# Recognizing a MarR-family regulator with a nanobody

The target, a MarR-family DNA-binding transcriptional regulator from Betaproteobacteria, poses a problem of mixed chemistry. Its helices present aromatic and aliphatic side chains among charged ones, beside a polar loop. A binder must cover the nonpolar surface while accommodating the groups that give up water when it arrives.

Target sequence: MNFLPTLKNLVLTYQSFEQYSAPHIKSMGLTMTQFDVIATLGNQPPMTCKDLGDKTLVTKGTLTGVLERLHDKGIIHRSVNQADARSQMIGLTKKGQQLFEKVFPEHLQHLEKAFGQLSKQDLNELTNALQKLRAVFINQ

Starting nanobody: QVQLQESGGGLVQAGGSLRLSCAASGSITNFYSMGWYRQAPGKQREFVAISTYTRTELAGSVKGRFTISRDNAKNTVYLQMNSLEPEDTAVYYCNVVHWLWEYWGQGTQVTVSA

Folding the sequences together gives this model.
């Protein structure tokens, strides 16, 4: 037996998720990567760039550009990390937090319309299966 | 960075009531979801109740007997458990989620005697 159907469905599932999620986020004036950063920073104090990179789904090379664009829009601020001057703290501005409070609940409601078609058991089984699959790539 | 403190568990007779609390401390406030799961001896952990920004939901087995509520100012979620049955005996775990980050409490024992 081969693993190729598993690989196909992994890729197709993520593509389908993007096709569902991205147009809604775009209708709110954001890219998916901008939304992820805003959602990650919402309702909490500034964090280091390293912590932000670890918490988002945005790749390391993409994160710098996303932060520059959000900074230019007045959505995030950068400040000196007083504990380590070699790193910066990233947080939402007041404008950024207000944007988070508007777009985050709306997008989660949009996602709930899709994921709500699955039972709690279905979601649990899928989460466990995906964690198992991910582990073979991390630990190998 | 996020710590969850459950309280309110204990021993109660069938037909009785308990109120569980879970207070979240740390840097994150106003979590997207706060909820409760439980695990009885020899069984898998199961969903009990969830409160999100948009909805609340209870497992069918506890609907009408349990109520979930939250106090965002205190970063606390509550589970009011009424008409308790021996089948409700389990360790009850608090769960909170903000975007893609999930946190679990250590659990509180609820024991319902006949």
């Amino acid at each position: 037996m081969n693993f190729l159907p598993t690989l196909k469905n992994l890729v197709l599932t993520y593509q389908s998720f993007e096709q569902y999620s991205a147009p809604h986020i775009k209708s709110m004036g954001l890219t998916m990567t901008q939304f992820d950063v805003i959602a990650t920073l919402g309702n909490q104090p500034p964090m280091t760039c390293k912590d932000l990179g670890d918490k988002t789904l945005v790749t390391k090379g993409t994160l710098t550009g996303v932060l520059e664009r959000l900074h230019d829009k007045g959505i995030i601020h950068r400040s000196v990390n007083q504990a380590d001057a070699r790193s910066q703290m990233i947080g939402l501005t007041k404008k950024g937090q207000q944007l988070f409070e508007k777009v985050f609940p709306e997008h989660l409601q949009h996602l709930e319309k899709a994921f709500g078609q699955l039972s709690k058991q279905d979601l649990n089984e899928l989460t466990n299966a995906l964690q198992k699959l991910r582990a073979v790539f991390i630990n190998q | 960075q996020v710590q969850l403190q459950e309280s309110g568990g204990g021993l109660v007779q069938a037909g009785g009531s308990l109120r569980l609390s879970c207070a979240a401390s740390g840097s994150i406030t106003n979590f997207y979801s706060m909820g409760w799961y439980r695990q009885a001896p020899g069984k898998q952990r199961e969903f009990v109740a969830i409160s999100t920004y948009t909805r609340t939901e209870l497992a069918g087995s506890v609907k009408g007997r349990f109520t979930i509520s939250r106090d965002n100012a205190k970063n606390t979620v509550y589970l009011q458990m009424n008409s308790l049955e021996p089948e409700d005996t389990a360790v009850y775990y608090c769960n909170v989620v903000h975007w893609l980050w999930e946190y679990w409490g250590q659990g509180t024992q609820v024991t319902v005697s006949a």

All structures and binding effects here come from computation rather than measurement. Residues are numbered sequentially along each chain, not by an antibody scheme. Each round alters the parent, the best nanobody so far.

## Round 1: p.Trp101Asp

For the p.Trp101Asp variant, the predicted strength of binding shrinks. In CDR3, Trp101 lies against target Lys55, and aspartate exchanges that packing for a salt bridge. The ion pair may not repay the lost surface and the cost of desolvating the charges. The parent stays.

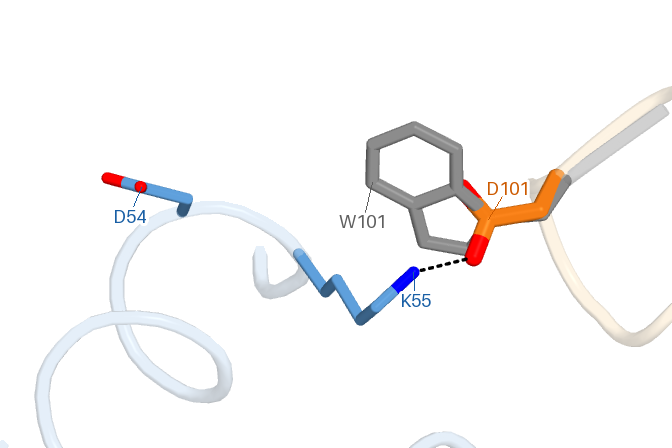
The p.Trp101Asp site near target Asp54 and Lys55, with the old side chain gray, the new one orange and target residues blue. Throughout, dashed lines are the polar contacts of just the one model drawn; the text follows the consensus of the predictions, so the two can differ.

## Round 2: p.Tyr53Trp

After p.Tyr53Trp, the predicted affinity for the target is higher. In CDR2, tyrosine covers target Phe104 and Pro105, while the larger indole also reaches target Phe100. Broader nonpolar contact apparently outweighs the loss of binder Thr54's hydrogen bond to target Glu112. This variant becomes the parent.

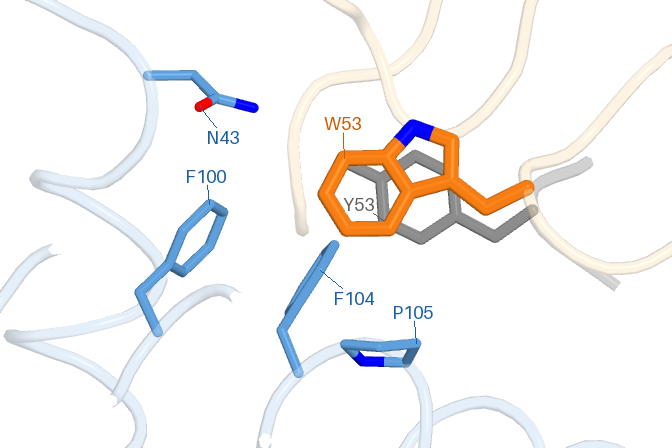
The p.Tyr53Trp site with target Asn43, Phe100, Phe104 and Pro105.

## Round 3: p.Ser27Thr, p.Thr29Arg and p.Trp99Phe

This variant's modelled binding greatly underperforms the parent's, and it is dropped. In CDR1, Thr27 still touches target Pro45, while Arg29 keeps backbone pairing with target Asn43 but loses threonine's side-chain hydrogen bond. In CDR3, Trp99 packs against target Phe35, Ala39, Phe104 and Leu108 and hydrogen-bonds to Asp36. Phenylalanine retains only Ala39 and Phe104, a plausible cause that is not isolated here.

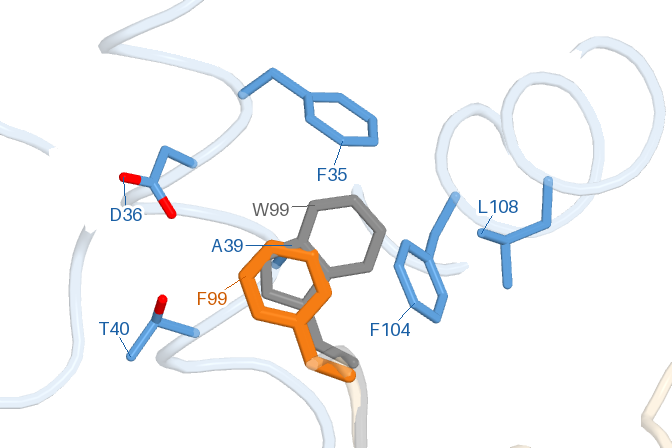
The p.Trp99Phe site with target Phe35, Asp36, Ala39, Thr40, Phe104 and Leu108.

## Round 4: p.Trp99His

For p.Trp99His, the predicted strength of binding shrinks sharply, so the parent stays. Histidine preserves the hydrogen bond to target Asp36 and touches Ala39 and Thr40, but gives up Phe35, Phe104 and Leu108. Framework Phe47 also loses target Lys120. The hydrogen bond seems insufficient without the surrounding hydrophobic contact.

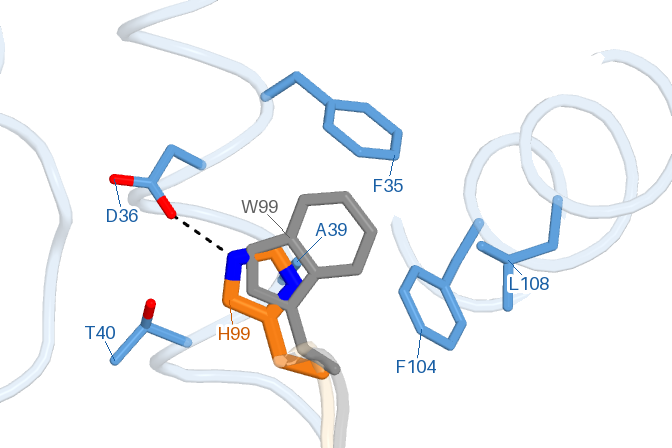
The p.Trp99His site with target Phe35, Asp36, Ala39, Thr40, Phe104 and Leu108.

## Round 5: p.Trp99Tyr

After p.Trp99Tyr, the computed affinity is lower, and tryptophan is kept. Tyrosine hydrogen-bonds to target Asp36 and rests against it, Ala39, Thr40 and Phe104, but misses Phe35 and Leu108. Combining a donor with a larger ring may explain why it costs less than histidine.

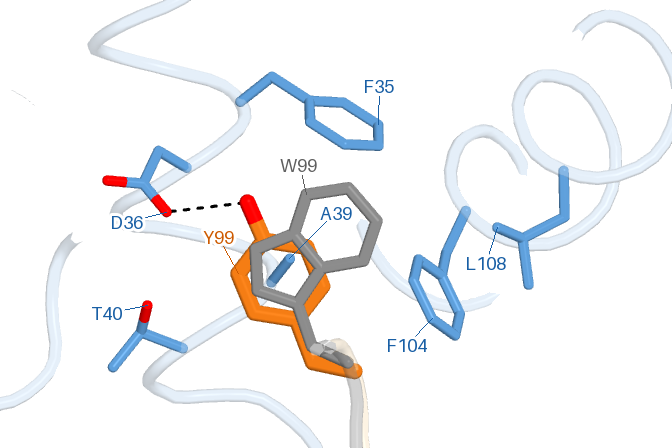
The p.Trp99Tyr site with target Phe35, Asp36, Ala39, Thr40, Phe104 and Leu108.

## Round 6: p.Asn30Ala, p.Tyr32Lys and p.Arg55Ile

Predicted binding falls far short of the parent's, which is retained. In the parent, Asn30's backbone hydrogen-bonds to target Asn43, Tyr32 covers target Phe104 and Leu108, and CDR2's Arg55 forms a salt bridge with target Glu112. The variant has no reliable modelled placement. Removing an aromatic ring and a charge pair could both contribute.

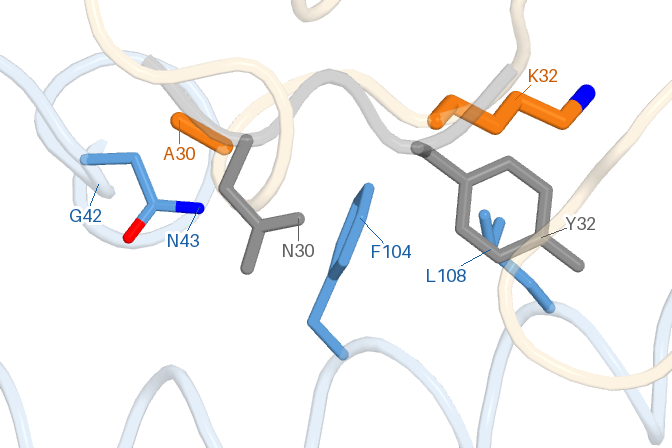
The p.Tyr32Lys and p.Asn30Ala sites, laid onto the parent's pose, with target Gly42, Asn43, Phe104 and Leu108.

## Round 7: p.Thr54Val, p.Val97Ala and p.Trp101Gln

For this variant, the predicted strength of binding grows. Val54 touches target Gln109 as threonine does, and CDR3 position 97 makes no lasting contact either way. Gln101 keeps the packing against target Lys55 and adds a hydrogen bond to the backbone of target Thr40. Binder His98 also gains contact with target Phe100 and Phe104. Credit cannot be divided among the replacements, and all pass into the new parent.

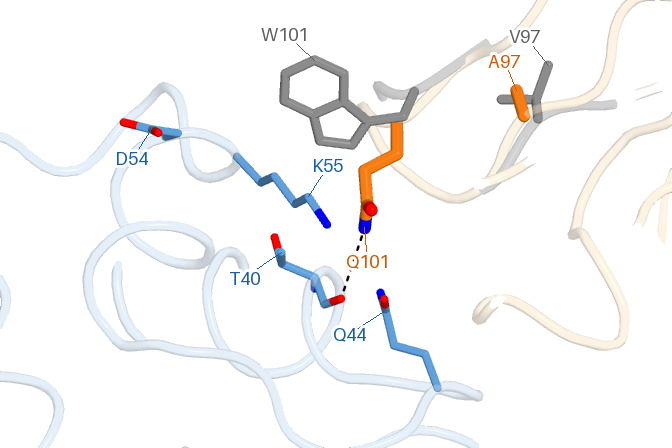
The p.Trp101Gln and p.Val97Ala sites with target Thr40, Gln44, Asp54 and Lys55.

## Round 8: p.Thr29Ser

After p.Thr29Ser, the expected affinity is about the same. Serine reproduces threonine's hydrogen bonding with target Asn43, although binder His98 loses contact with that residue. With the hydroxyl and backbone preserved, the methyl group appears dispensable. The parent keeps Thr29.

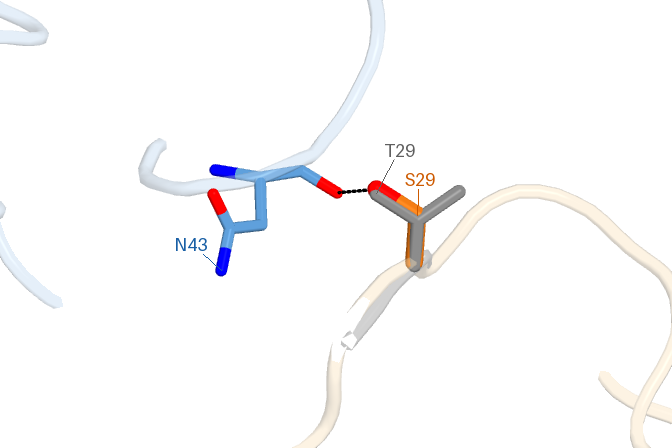
The p.Thr29Ser site with target Asn43.

## Round 9: p.Trp53Lys, p.Trp99Ile and p.Gln101Leu

This variant's predicted binding greatly underperforms the parent's, and it is set aside. It removes both indoles that meet target Phe104, including Trp99, which by now also reaches target Leu111, along with the amide that bonds to target Thr40. No trustworthy complex emerges, so individual effects remain unknown.

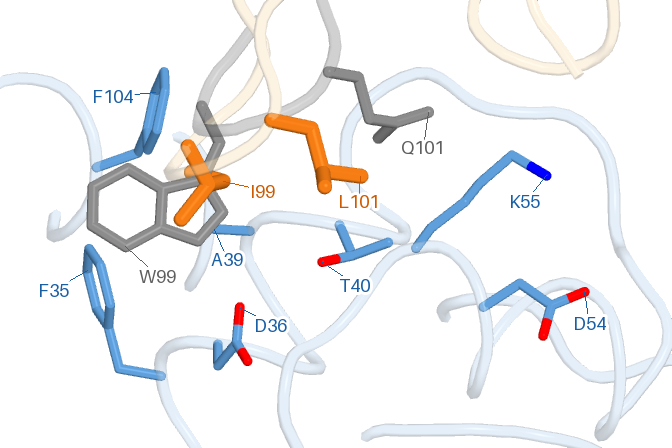
The p.Trp99Ile and p.Gln101Leu sites with target Phe35, Asp36, Ala39, Thr40, Asp54, Lys55 and Phe104.

## Round 10: p.Val54Ala

For p.Val54Ala, the predicted strength of binding persists, roughly unchanged. Alanine gives up valine's contact with target Gln109, suggesting that packing against this polar side chain contributes little. Val54 remains in the parent.

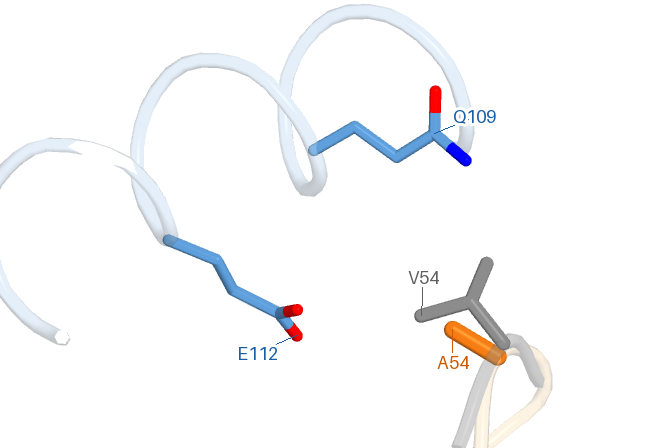
The p.Val54Ala site with target Gln109 and Glu112.

## Round 11: p.Gln101Asn

After p.Gln101Asn, the computed affinity is lower, so glutamine stays. Shorter by a methylene, asparagine loses the hydrogen bond to target Thr40 and only grazes Lys55. Binder His98 also loses target Phe104. Together with the aspartate result, this suggests that position 101 needs reach.

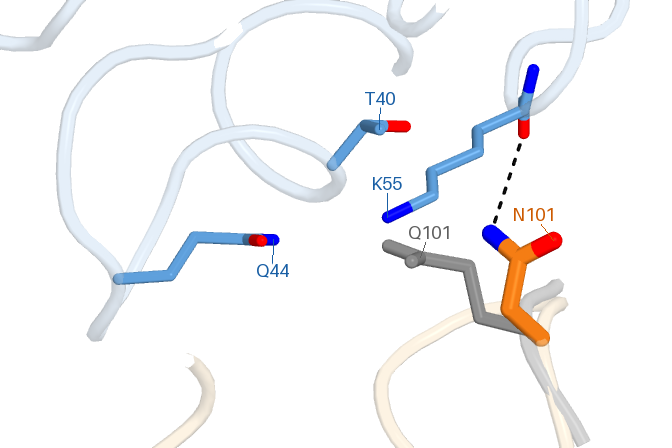
The p.Gln101Asn site with target Thr40, Gln44 and Lys55.

## Round 12: p.Tyr32Gln, p.Trp53Ser and p.Trp99Tyr

Modelled binding falls far below the parent's, and the variant is discarded. Gln32 keeps target Phe104 but loses Leu108 and a hydrogen bond to Glu112. Ser53 has no stable contact, and Tyr99 bonds to target Asp36 but misses Leu108 and Leu111. Binder Asn30, Val54 and His98 also lose contacts. Shrinking several neighbors of target Phe104 probably compounds the penalty seen with Tyr99 alone.

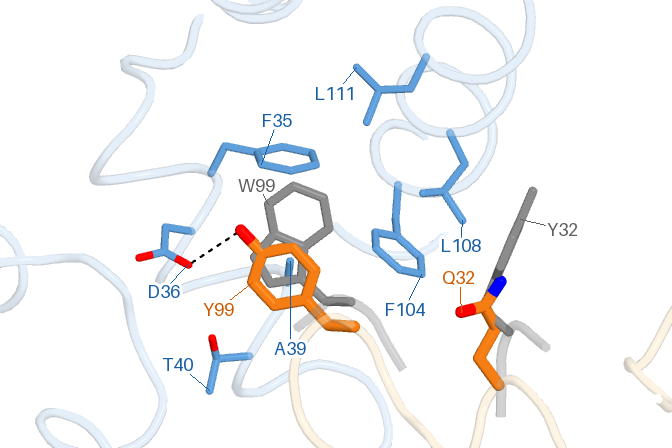
The p.Trp99Tyr and p.Tyr32Gln sites with target Phe35, Asp36, Ala39, Thr40, Phe104, Leu108 and Leu111.

## Round 13: p.Asn30Thr

For p.Asn30Thr, the predicted strength of binding holds roughly steady. The hydrogen bond to target Asn43 comes from the binder's backbone and survives, which likely explains the tolerance. The parent keeps Asn30.

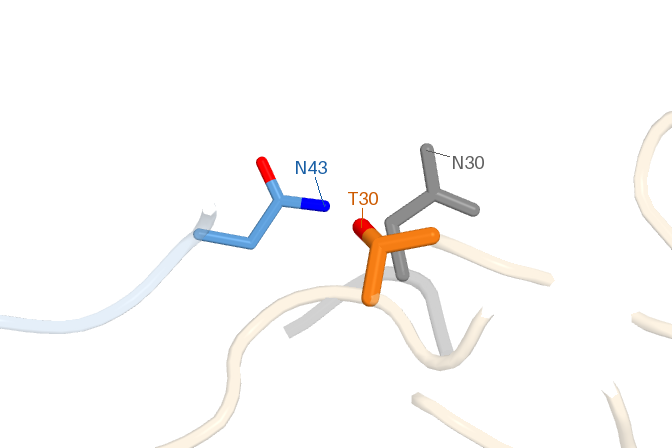
The p.Asn30Thr site with target Asn43.

## Round 14: p.Trp99Ser

After p.Trp99Ser, the predicted affinity is much lower, and the parent stands. The model cannot place this variant with confidence. Serine offers a hydroxyl but presumably cannot fill the space among target Phe35, Ala39, Phe104, Leu108 and Leu111.

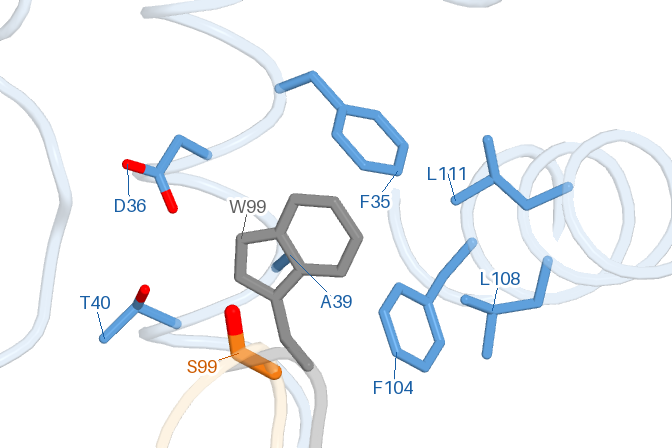
The p.Trp99Ser site with target Phe35, Asp36, Ala39, Thr40, Phe104, Leu108 and Leu111.

## Round 15: p.Trp53Arg, p.Glu57Ala and p.Leu100Phe

This variant's computed binding greatly underperforms the parent's, and it is dropped. Arg53 leaves target Phe100, Phe104 and Pro105 and merely brushes Asn43. In CDR2, Ala57 forfeits the salt bridge to target Lys120, while CDR3's new phenylalanine touches target Leu57 as leucine does. Binder Thr29 and Asn30 lose hydrogen bonds to target Asn43, suggesting a wider disturbance that no single replacement can be blamed for.

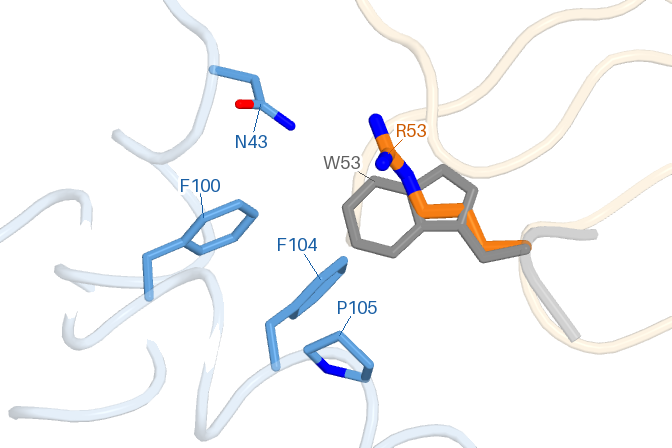
The p.Trp53Arg site with target Asn43, Phe100, Phe104 and Pro105.

## Round 16: p.Tyr32Trp

For p.Tyr32Trp, the predicted strength of binding grows. This CDR1 indole keeps target Phe104 and Leu108 and adds Pro105, while giving up tyrosine's hydrogen bond to Glu112. As at position 53, wider nonpolar coverage seems worth more than the lost polar contact. The replacement is kept.

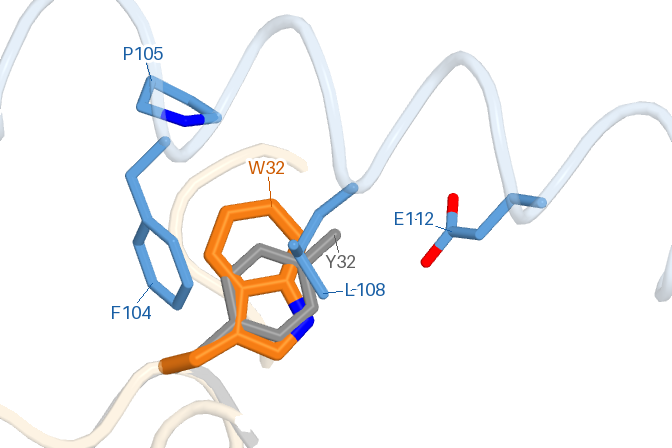
The p.Tyr32Trp site with target Phe104, Pro105, Leu108 and Glu112.

## The resulting nanobody

The best design carries p.Tyr32Trp, p.Tyr53Trp, p.Thr54Val, p.Val97Ala and p.Trp101Gln. Its interface is modelled with confidence, and its predicted binding is far better than the starting nanobody's.

Final sequence: QVQLQESGGGLVQAGGSLRLSCAASGSITNFWSMGWYRQAPGKQREFVAISTWVRTELAGSVKGRFTISRDNAKNTVYLQMNSLEPEDTAVYYCNVAHWLQEYWGQGTQVTVSA

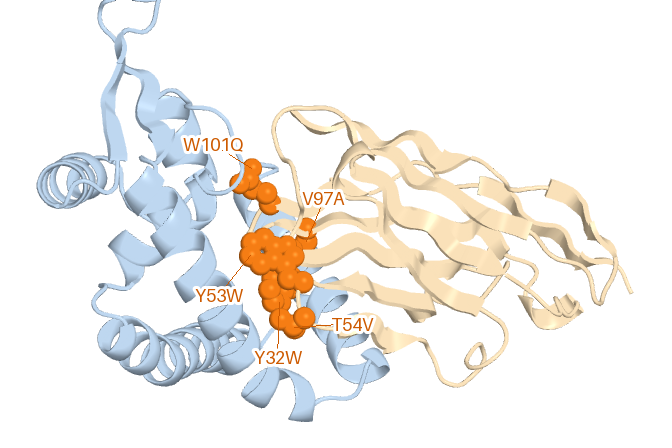
The final complex, with the target pale blue, the binder pale orange and side chains that differ from the start as orange spheres.

## What this target asks of a binder

The predictions favor tryptophans at binder positions 32, 53 and 99, gathered around target Phe104, with His98 alongside. Position 99 appears especially demanding: indole supplies both broad hydrophobic contact and a donor for target Asp36, and every substitute tried alone fares worse.

Position 101 favors glutamine over shorter asparagine, probably for its reach, although the final model retains only its packing on target Lys55 and not the Thr40 hydrogen bond. Binder positions 29 and 30 hold target Asn43 largely through their backbone and accept the small polar alternatives tried, while position 54 tolerates alanine. Binder Arg55 and Glu57 pair with target Glu112 and Lys120, though their individual worth is untested.

The predictions argue against shrinking the aromatic cluster, introducing charges into it, or trading packing at position 101 for a short acidic side chain.